# A nanobody against a copper-transporting P-type ATPase

The binder covers a surface made of strands, one side of a helix, nearby loops and the C-terminal tail of the target, a sequence from a copper-transporting P-type ATPase of Poriferisphaera corsica.

Target sequence: MVCGEASVVMKGCKISLLGEGIKEFVMSTVVIKISGMKCEGCVGEVQARLSKVRGVRTAVVDLASCEASVQIEDGVADVDMLMAVVKDAGFDAAPAFGS

Starting nanobody (VHH), 122 residues: QVQLQESGGGSVQAGGSLKLSCAASGRTDDIIAMGWFRQAPGQDREFVATIYGESSAPYADSVKGRFTISRDNAKNTGYLQMNSLKPEDTAVYYCAALVREPYRPYSYESYWGQGTQVTVSS

A model of the two together, with the target as the first chain:
């Protein structure tokens, strides 16, 4: 099976979903609680890093709530990838709970 | 279905310590995070701490340095060690779990316990 060129930047895996994952446009929203952000500079850094993750469509980080709201493409990005990005930026993070 | 049962609450003098436990049952293999929240009379429920994985644990500023969240995945139990307790910590404490849905792997549901009362007298 030959991966489609437009589907994923993969190290050696060529299986394009032929747009199946992309064609479905299945998106989920992940809310992340982040501790240690005290200023707009920190917010901007976290937001920029999250926005660059493959599969992230949008990321909005809010200082007042200490949360990031991240829209991801299912199967391309996941919670673990987002947590790793925030942790690498120097902050503790965990998924937020709904009410 | 996940069910959570808190224990370990009670009354203690200011400066004292308590350790809360949260036993999870049901589809516990799908729990990705556990958390603690609290609600004082007449107040909104407030975030206390969350643990994701073994080591990533954001805390509310009001408890940082005094409270420690932990989790034993083999026992499906979360813990909140509360040291240097203050009257302001008096509240009902709720355990929460974030659970991955089996047929929608990028959807998560929150489950909540019934709460356990913590009372700190001055």

Every structure and every effect on binding here comes from prediction, and none has been measured. Numbering runs sequentially along each chain and follows no antibody scheme. Substitutions are always in the binder, and each candidate is built on, and compared with, the best design so far.

## The CDR loops and the target's helix, strands and tail

With Ile32Phe + Tyr52Val, the binder is predicted to bind the target less readily. In CDR2, Tyr52 originally lies against the target's Val79, Met83, Ala94 and Pro95 and hydrogen-bonds to its Asp80, while Ile32 in CDR1 only grazes Val79 and Pro95. Valine lacks tyrosine's reach and hydroxyl, and phenylalanine adds bulk nearby. The candidate has no reliable placement on the target, and the two effects cannot be separated.

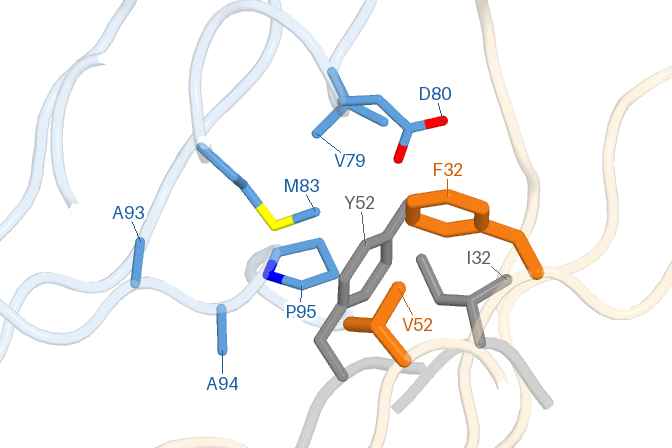
Tyr52Val and Ile32Phe near the target's Val79, Asp80, Met83 and Pro95, with old side chains gray, new ones orange and target residues blue. Throughout, dashed lines are the polar contacts of just the one model drawn; the text follows the consensus of the predictions, so the two can differ.

Tyr106Ser leaves predicted affinity about the same. The CDR3 tyrosine rests against the target's Asp74, Gly75 and Asp78, with a backbone hydrogen bond to its Ser28. Serine instead hydrogen-bonds to Asp74 and the backbone of Ala77, so new polar contacts may make up for the missing ring. The starting design stays in place.

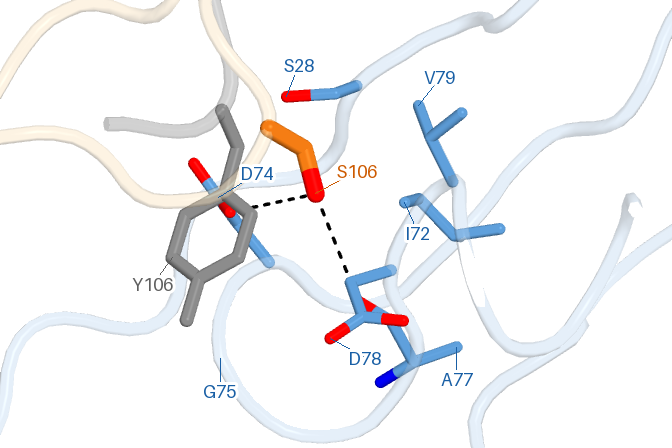
Tyr106Ser beside the target's Ser28, Asp74, Ala77 and Asp78.

The Ile32Tyr variant is modelled as a worse binder than the best design so far. Tyrosine reaches further than isoleucine, meeting the target's Val79, Asp80 and Pro95 and hydrogen-bonding to Asp80. However, the binder's Tyr52 leaves Val79 and finds other hydrogen bonds, and its Phe47 and Thr50 lose contact with the target's Lys33 and Ala94, respectively. The added ring seems to crowd a patch that Tyr52 already occupies.

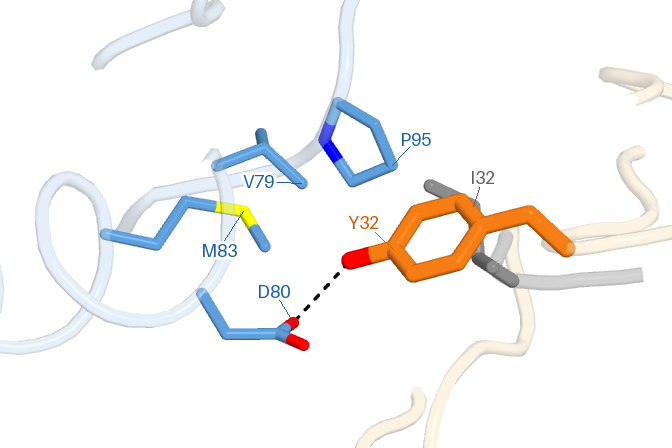
Ile32Tyr beside the target's Val79, Asp80, Met83 and Pro95.

Gly35Ala + Ser110Leu is expected to hinder binding severely. The binder's Gly35, in CDR1, lies at the edge of the target's Phe97. Its Ser110, in CDR3, contacts that ring and hydrogen-bonds to the backbone of the target's Gly98. Both substitutions add bulk near the tail, and leucine cannot make the side-chain hydrogen bond. No dependable complex emerges, and either change could be responsible.

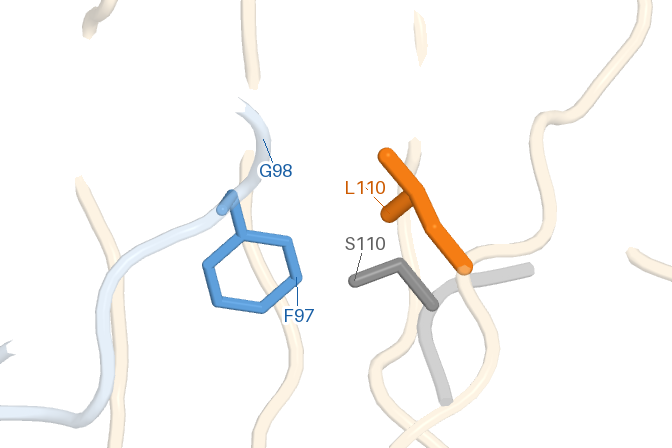
Ser110Leu beside the target's Phe97 and Gly98.

The Tyr59Phe variant is predicted to be a stronger binder and becomes the best design so far. This CDR2 residue only brushes the target's Ser35, with or without its hydroxyl. The contacts do not explain the gain.

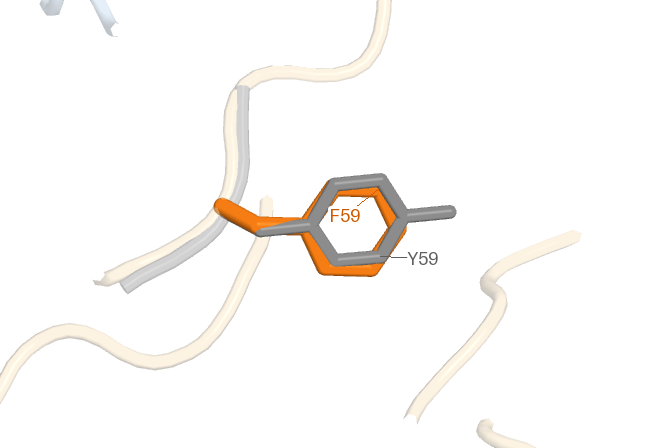
Tyr59Phe, with no target residue close enough to be drawn.

Ile32Asp is judged about equivalent in computed binding and is not kept. Isoleucine's faint contact with the target's Pro95 disappears, and aspartate finds no steady partner. The binder's Tyr108 picks up Pro95, while its Ser110 slips off the target's Phe97. Position 32 apparently contributes little directly, accepting a small charged residue more easily than a large ring.

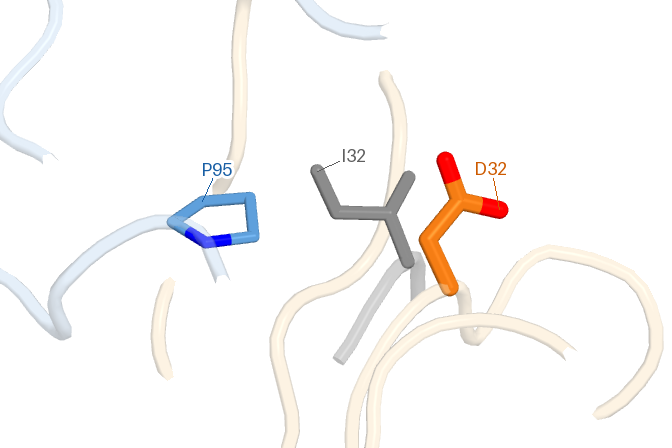
Ile32Asp near the target's Pro95.

## The C-terminal tail and the CDR2 contacts

With Ser56Asn + Ser110Glu, the binder is expected to bind more readily, and both substitutions are carried forward. Glu110 keeps serine's contacts with the target's Phe97 and the Gly98 backbone, and adds a hydrogen bond to the target's Ser99. In CDR2, Asn56 gives up serine's hydrogen bond to the backbone of the target's Ala93 and makes only glancing contacts.

Nearby, the backbones of the binder's Ser55 and Phe59 gain hydrogen bonds to the target's Lys87 and Ser35, respectively, while its Trp112 loses contact with Phe97. A longer polar side chain plausibly suits the exposed tail, but the gain belongs to the pair.

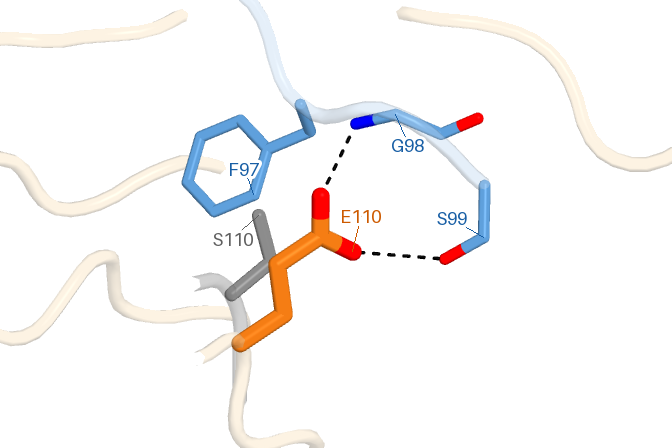
Ser110Glu beside the target's Phe97, Gly98 and Ser99.

Glu110Phe sharply lowers predicted affinity. Glutamate's hydrogen bonds to the target's Gly98 and Ser99 are beyond a phenyl ring, which is also much bulkier. The candidate cannot be placed with confidence, so its new contacts are unknown, but the result suggests that the tail needs a polar partner here.

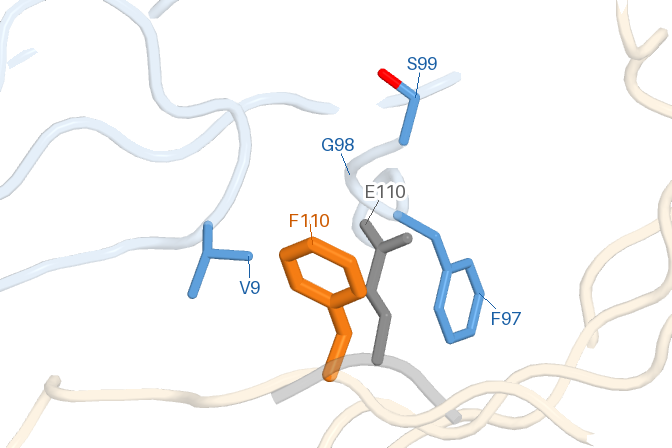
Glu110Phe near the target's Val9, Phe97, Gly98 and Ser99.

The Tyr52His + Tyr106Leu variant is modelled as a far worse binder. His52 keeps the hydrogen bond to the target's Asp80 and the contacts with its Met83, Ala94 and Pro95. Leu106 still meets the target's Ile72, Asp74 and Asp78, but lacks tyrosine's contacts with Ser28 and Val79 and its hydrogen bond to the Ala77 backbone. The backbone hydrogen bonds of the binder's Ser55 and Phe59 also go. This candidate alone cannot show which substitution costs more.

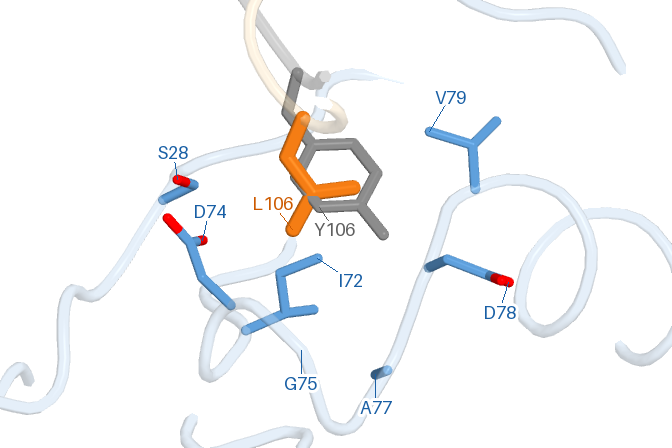
Tyr106Leu among the target's Ser28, Ile72, Asp74, Ala77, Asp78 and Val79.

Ala97Ile is predicted to be roughly binding-neutral and is not adopted. The binder's residue 97, in CDR3, only skims the target's Phe97 in either form, so the extra carbon atoms add little interface. The binder's Asn56 gains a hydrogen bond to the target's Ala93 backbone, while its Ser55 and Phe59 lose their backbone hydrogen bonds. Losing those bonds therefore need not mean a weaker prediction.

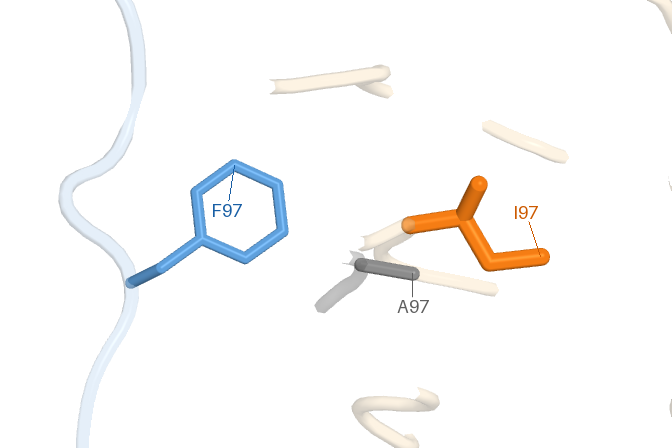
The binder's Ala97Ile beside the target's Phe97.

The Glu110Met variant is computed to be a much weaker binder. Methionine is flexible and similar in length to glutamate, and it lies along the target's Phe97, Gly98 and Ser99, but the hydrogen bonds to the tail are gone. Together with the phenylalanine result and the leucine-containing pair, this suggests that nonpolar contact cannot replace hydrogen bonding at position 110.

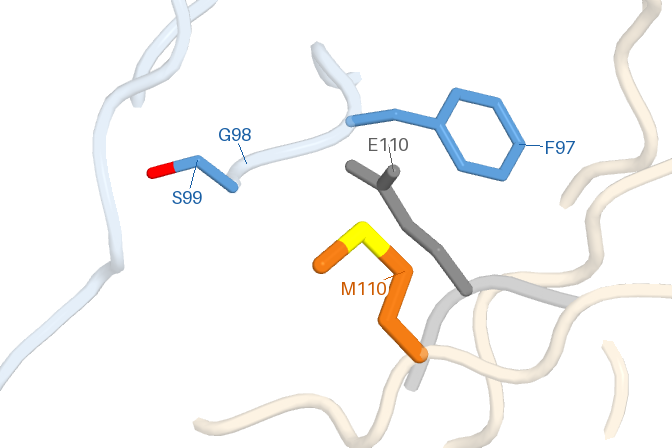
Glu110Met along the target's Phe97, Gly98 and Ser99.

Thr50Asp + Ala97Ser is judged far worse in predicted binding. Thr50, in CDR2, sits against the target's Ala94 and Phe97, and the binder's Ala97 is at the edge of the same ring. Putting a carboxylate against this nonpolar patch is likely to be costly. However, no trustworthy arrangement of the complex is found, and a share for the serine cannot be excluded.

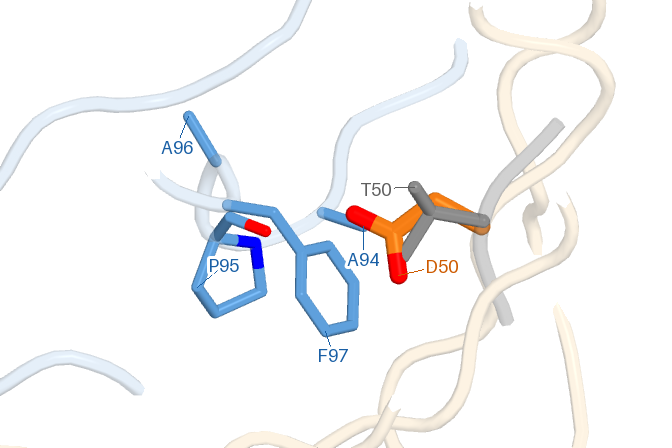
Thr50Asp near the target's Ala94, Pro95, Ala96 and Phe97.

## The strand face and the CDR3 rim

With Pro58His, the binder is predicted to bind less readily. The CDR2 proline nestles against the target's Lys33, Ser35, Asp92, Ala93 and Ala94. The variant docks differently, with histidine hydrogen-bonding to the target's Asp80 and touching its Met83 and Pro95. Proline's compact, rigid ring probably fits the strand face in a way that the larger, polar histidine cannot.

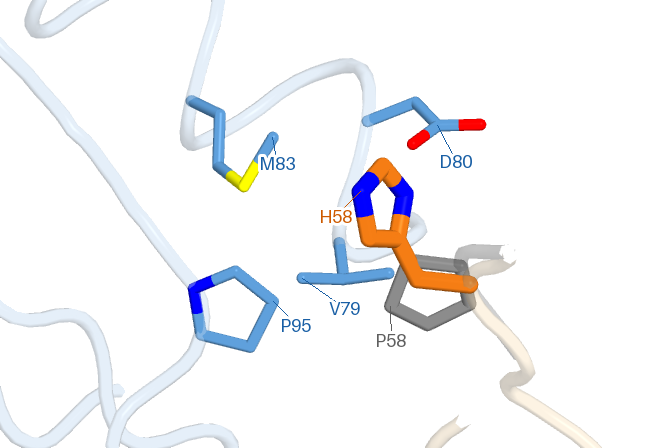
Pro58His near the target's Val79, Asp80, Met83 and Pro95, with the old binder laid onto the new pose.

Tyr106His improves predicted affinity, and this candidate becomes the best design so far. Histidine keeps the contacts with the target's Ser28, Ile72 and Asp78, but drops those with Asp74 and Val79 and the hydrogen bond to the Ala77 backbone. A smaller polar ring may suit this acidic rim, especially if partly protonated. No salt bridge appears, though, and the contacts alone do not account for the gain.

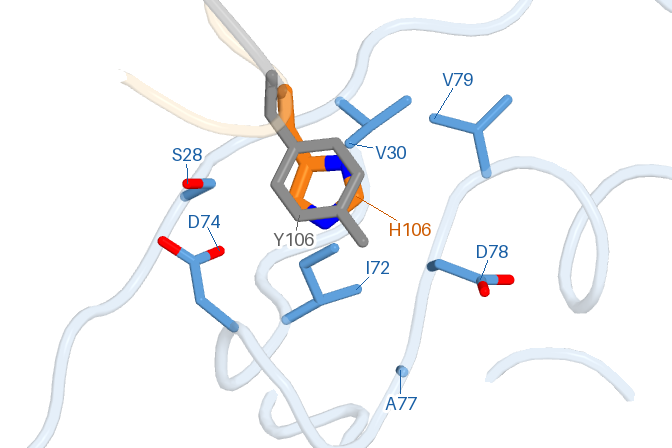
Tyr106His among the target's Ser28, Ile72, Asp74 and Asp78.

The Val99Ala variant is modelled as a far worse binder. Neither side chain at this CDR3 position has steady contact with the target. Elsewhere the contacts shift, with the binder's Ile32 leaving the target's Pro95, but nothing clearly explains so large a loss. Valine may help hold the loop in shape.

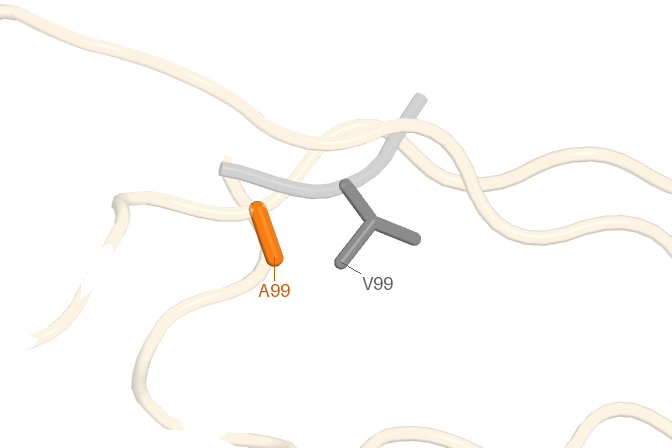
Val99Ala, with no target residue close enough to be drawn.

Phe59Tyr is expected to hinder binding. The backbone hydrogen bond to the target's Ser35 survives the return of the hydroxyl, and the only loss is between the binder's Ile32 and the target's Pro95. Phenylalanine is thus preferred in both directions of the exchange, perhaps through an effect within the nanobody.

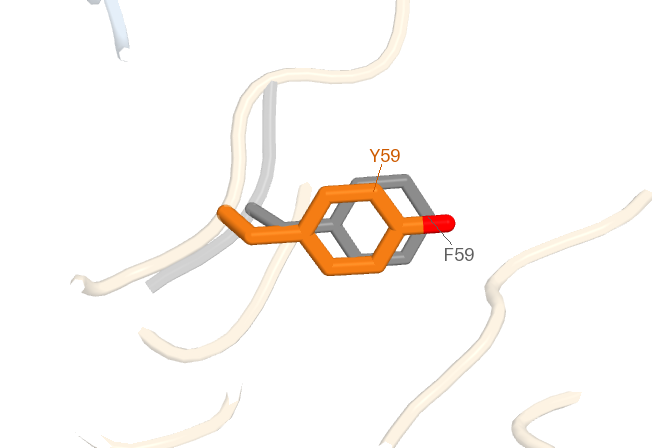
Phe59Tyr, with no target residue near enough to show.

## Around the target's Pro95

The Ile32Asp variant, now built on the design carrying His106, is predicted to be an equivalent binder and is not retained. Isoleucine lies against the target's Pro95, whereas aspartate has no lasting contact. The binder's Tyr108 again moves onto Pro95, which may compensate.

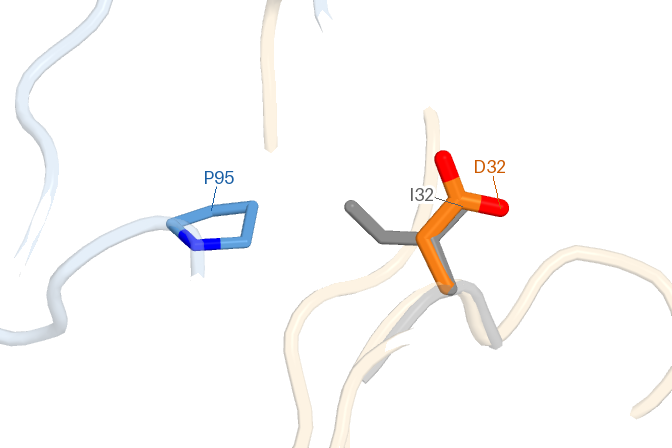
Ile32Asp and the target's Pro95.

Tyr52His on its own is judged far worse in computed binding. Histidine still hydrogen-bonds to the target's Asp80 and touches its Ala94 and Pro95, but no longer reaches Val79 or Met83. The binder's Ser55 also loses its backbone hydrogen bond to the target's Lys87, and its Asp61 loses a salt bridge to the target's Lys38.

This substitution could be enough to explain the earlier result with Tyr106Leu. Both histidine candidates keep the Asp80 bond, so tyrosine's larger, less polar ring probably matters, even though the earlier one retained contact with Met83.

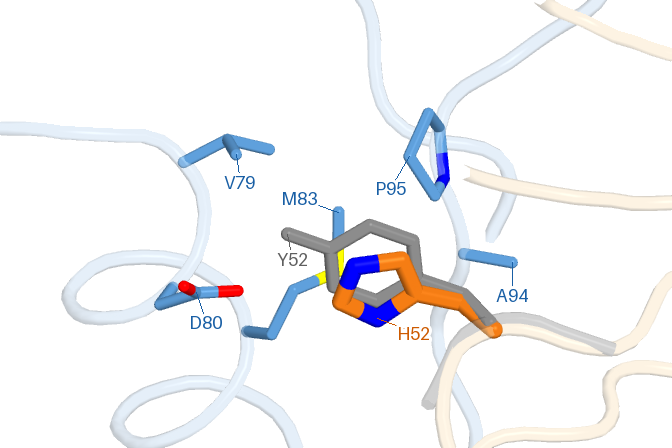
Tyr52His among the target's Val79, Asp80, Met83, Ala94 and Pro95.

With Leu98Ala, the binder is predicted to bind less readily. The CDR3 leucine spans the target's Pro95 and Phe97, while alanine reaches only Phe97. The binder's Ala33 gains contact with Pro95, but its Ile32 loses that contact and its Tyr52 leaves the target's Val79. Leucine seems to supply nonpolar bulk that the neighbors cannot replace.

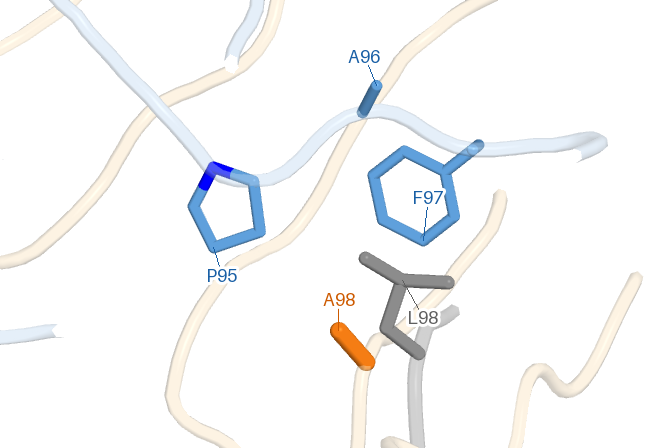
Leu98Ala beside the target's Pro95, Ala96 and Phe97.

## The whole interface

The best design overall carries Ser56Asn + Tyr59Phe + Tyr106His + Ser110Glu. It is predicted to bind far better than the starting design, with moderate confidence in the modelled interface.

Final sequence: QVQLQESGGGSVQAGGSLKLSCAASGRTDDIIAMGWFRQAPGQDREFVATIYGESNAPFADSVKGRFTISRDNAKNTGYLQMNSLKPEDTAVYYCAALVREPYRPHSYEEYWGQGTQVTVSS

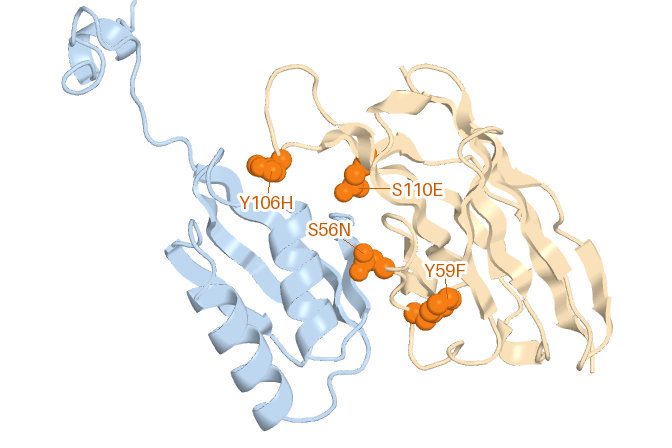
The final complex, with the target pale blue, the binder pale orange and the side chains that differ from the start as orange spheres.

The predictions favor close, largely nonpolar cover for the target's Ala94, Pro95 and Phe97. The binder's Thr50 and Leu98 provide it, with Phe37, Ala96 and Trp112 also around Phe97, though those three are never varied. Binder position 52 favors tyrosine, which covers the target's Val79 and Met83 while hydrogen-bonding to Asp80, and position 58 favors proline against the strands.

At the edges, the predictions favor a hydrogen-bonding side chain at binder position 110, with glutamate in the best design, and histidine at 106 beside the target's acidic loop. They also prefer phenylalanine at binder position 59 and valine at 99, for reasons the contacts do not reveal. Binder position 32 tolerates aspartate, and 97 tolerates isoleucine.

In the binder, the predictions argue against nonpolar residues at 110, a large ring at 32, histidine at 52 or 58, and trimming Leu98 or Val99 to alanine. A negative charge at position 50 also looks unfavorable, although that evidence comes only from a paired substitution.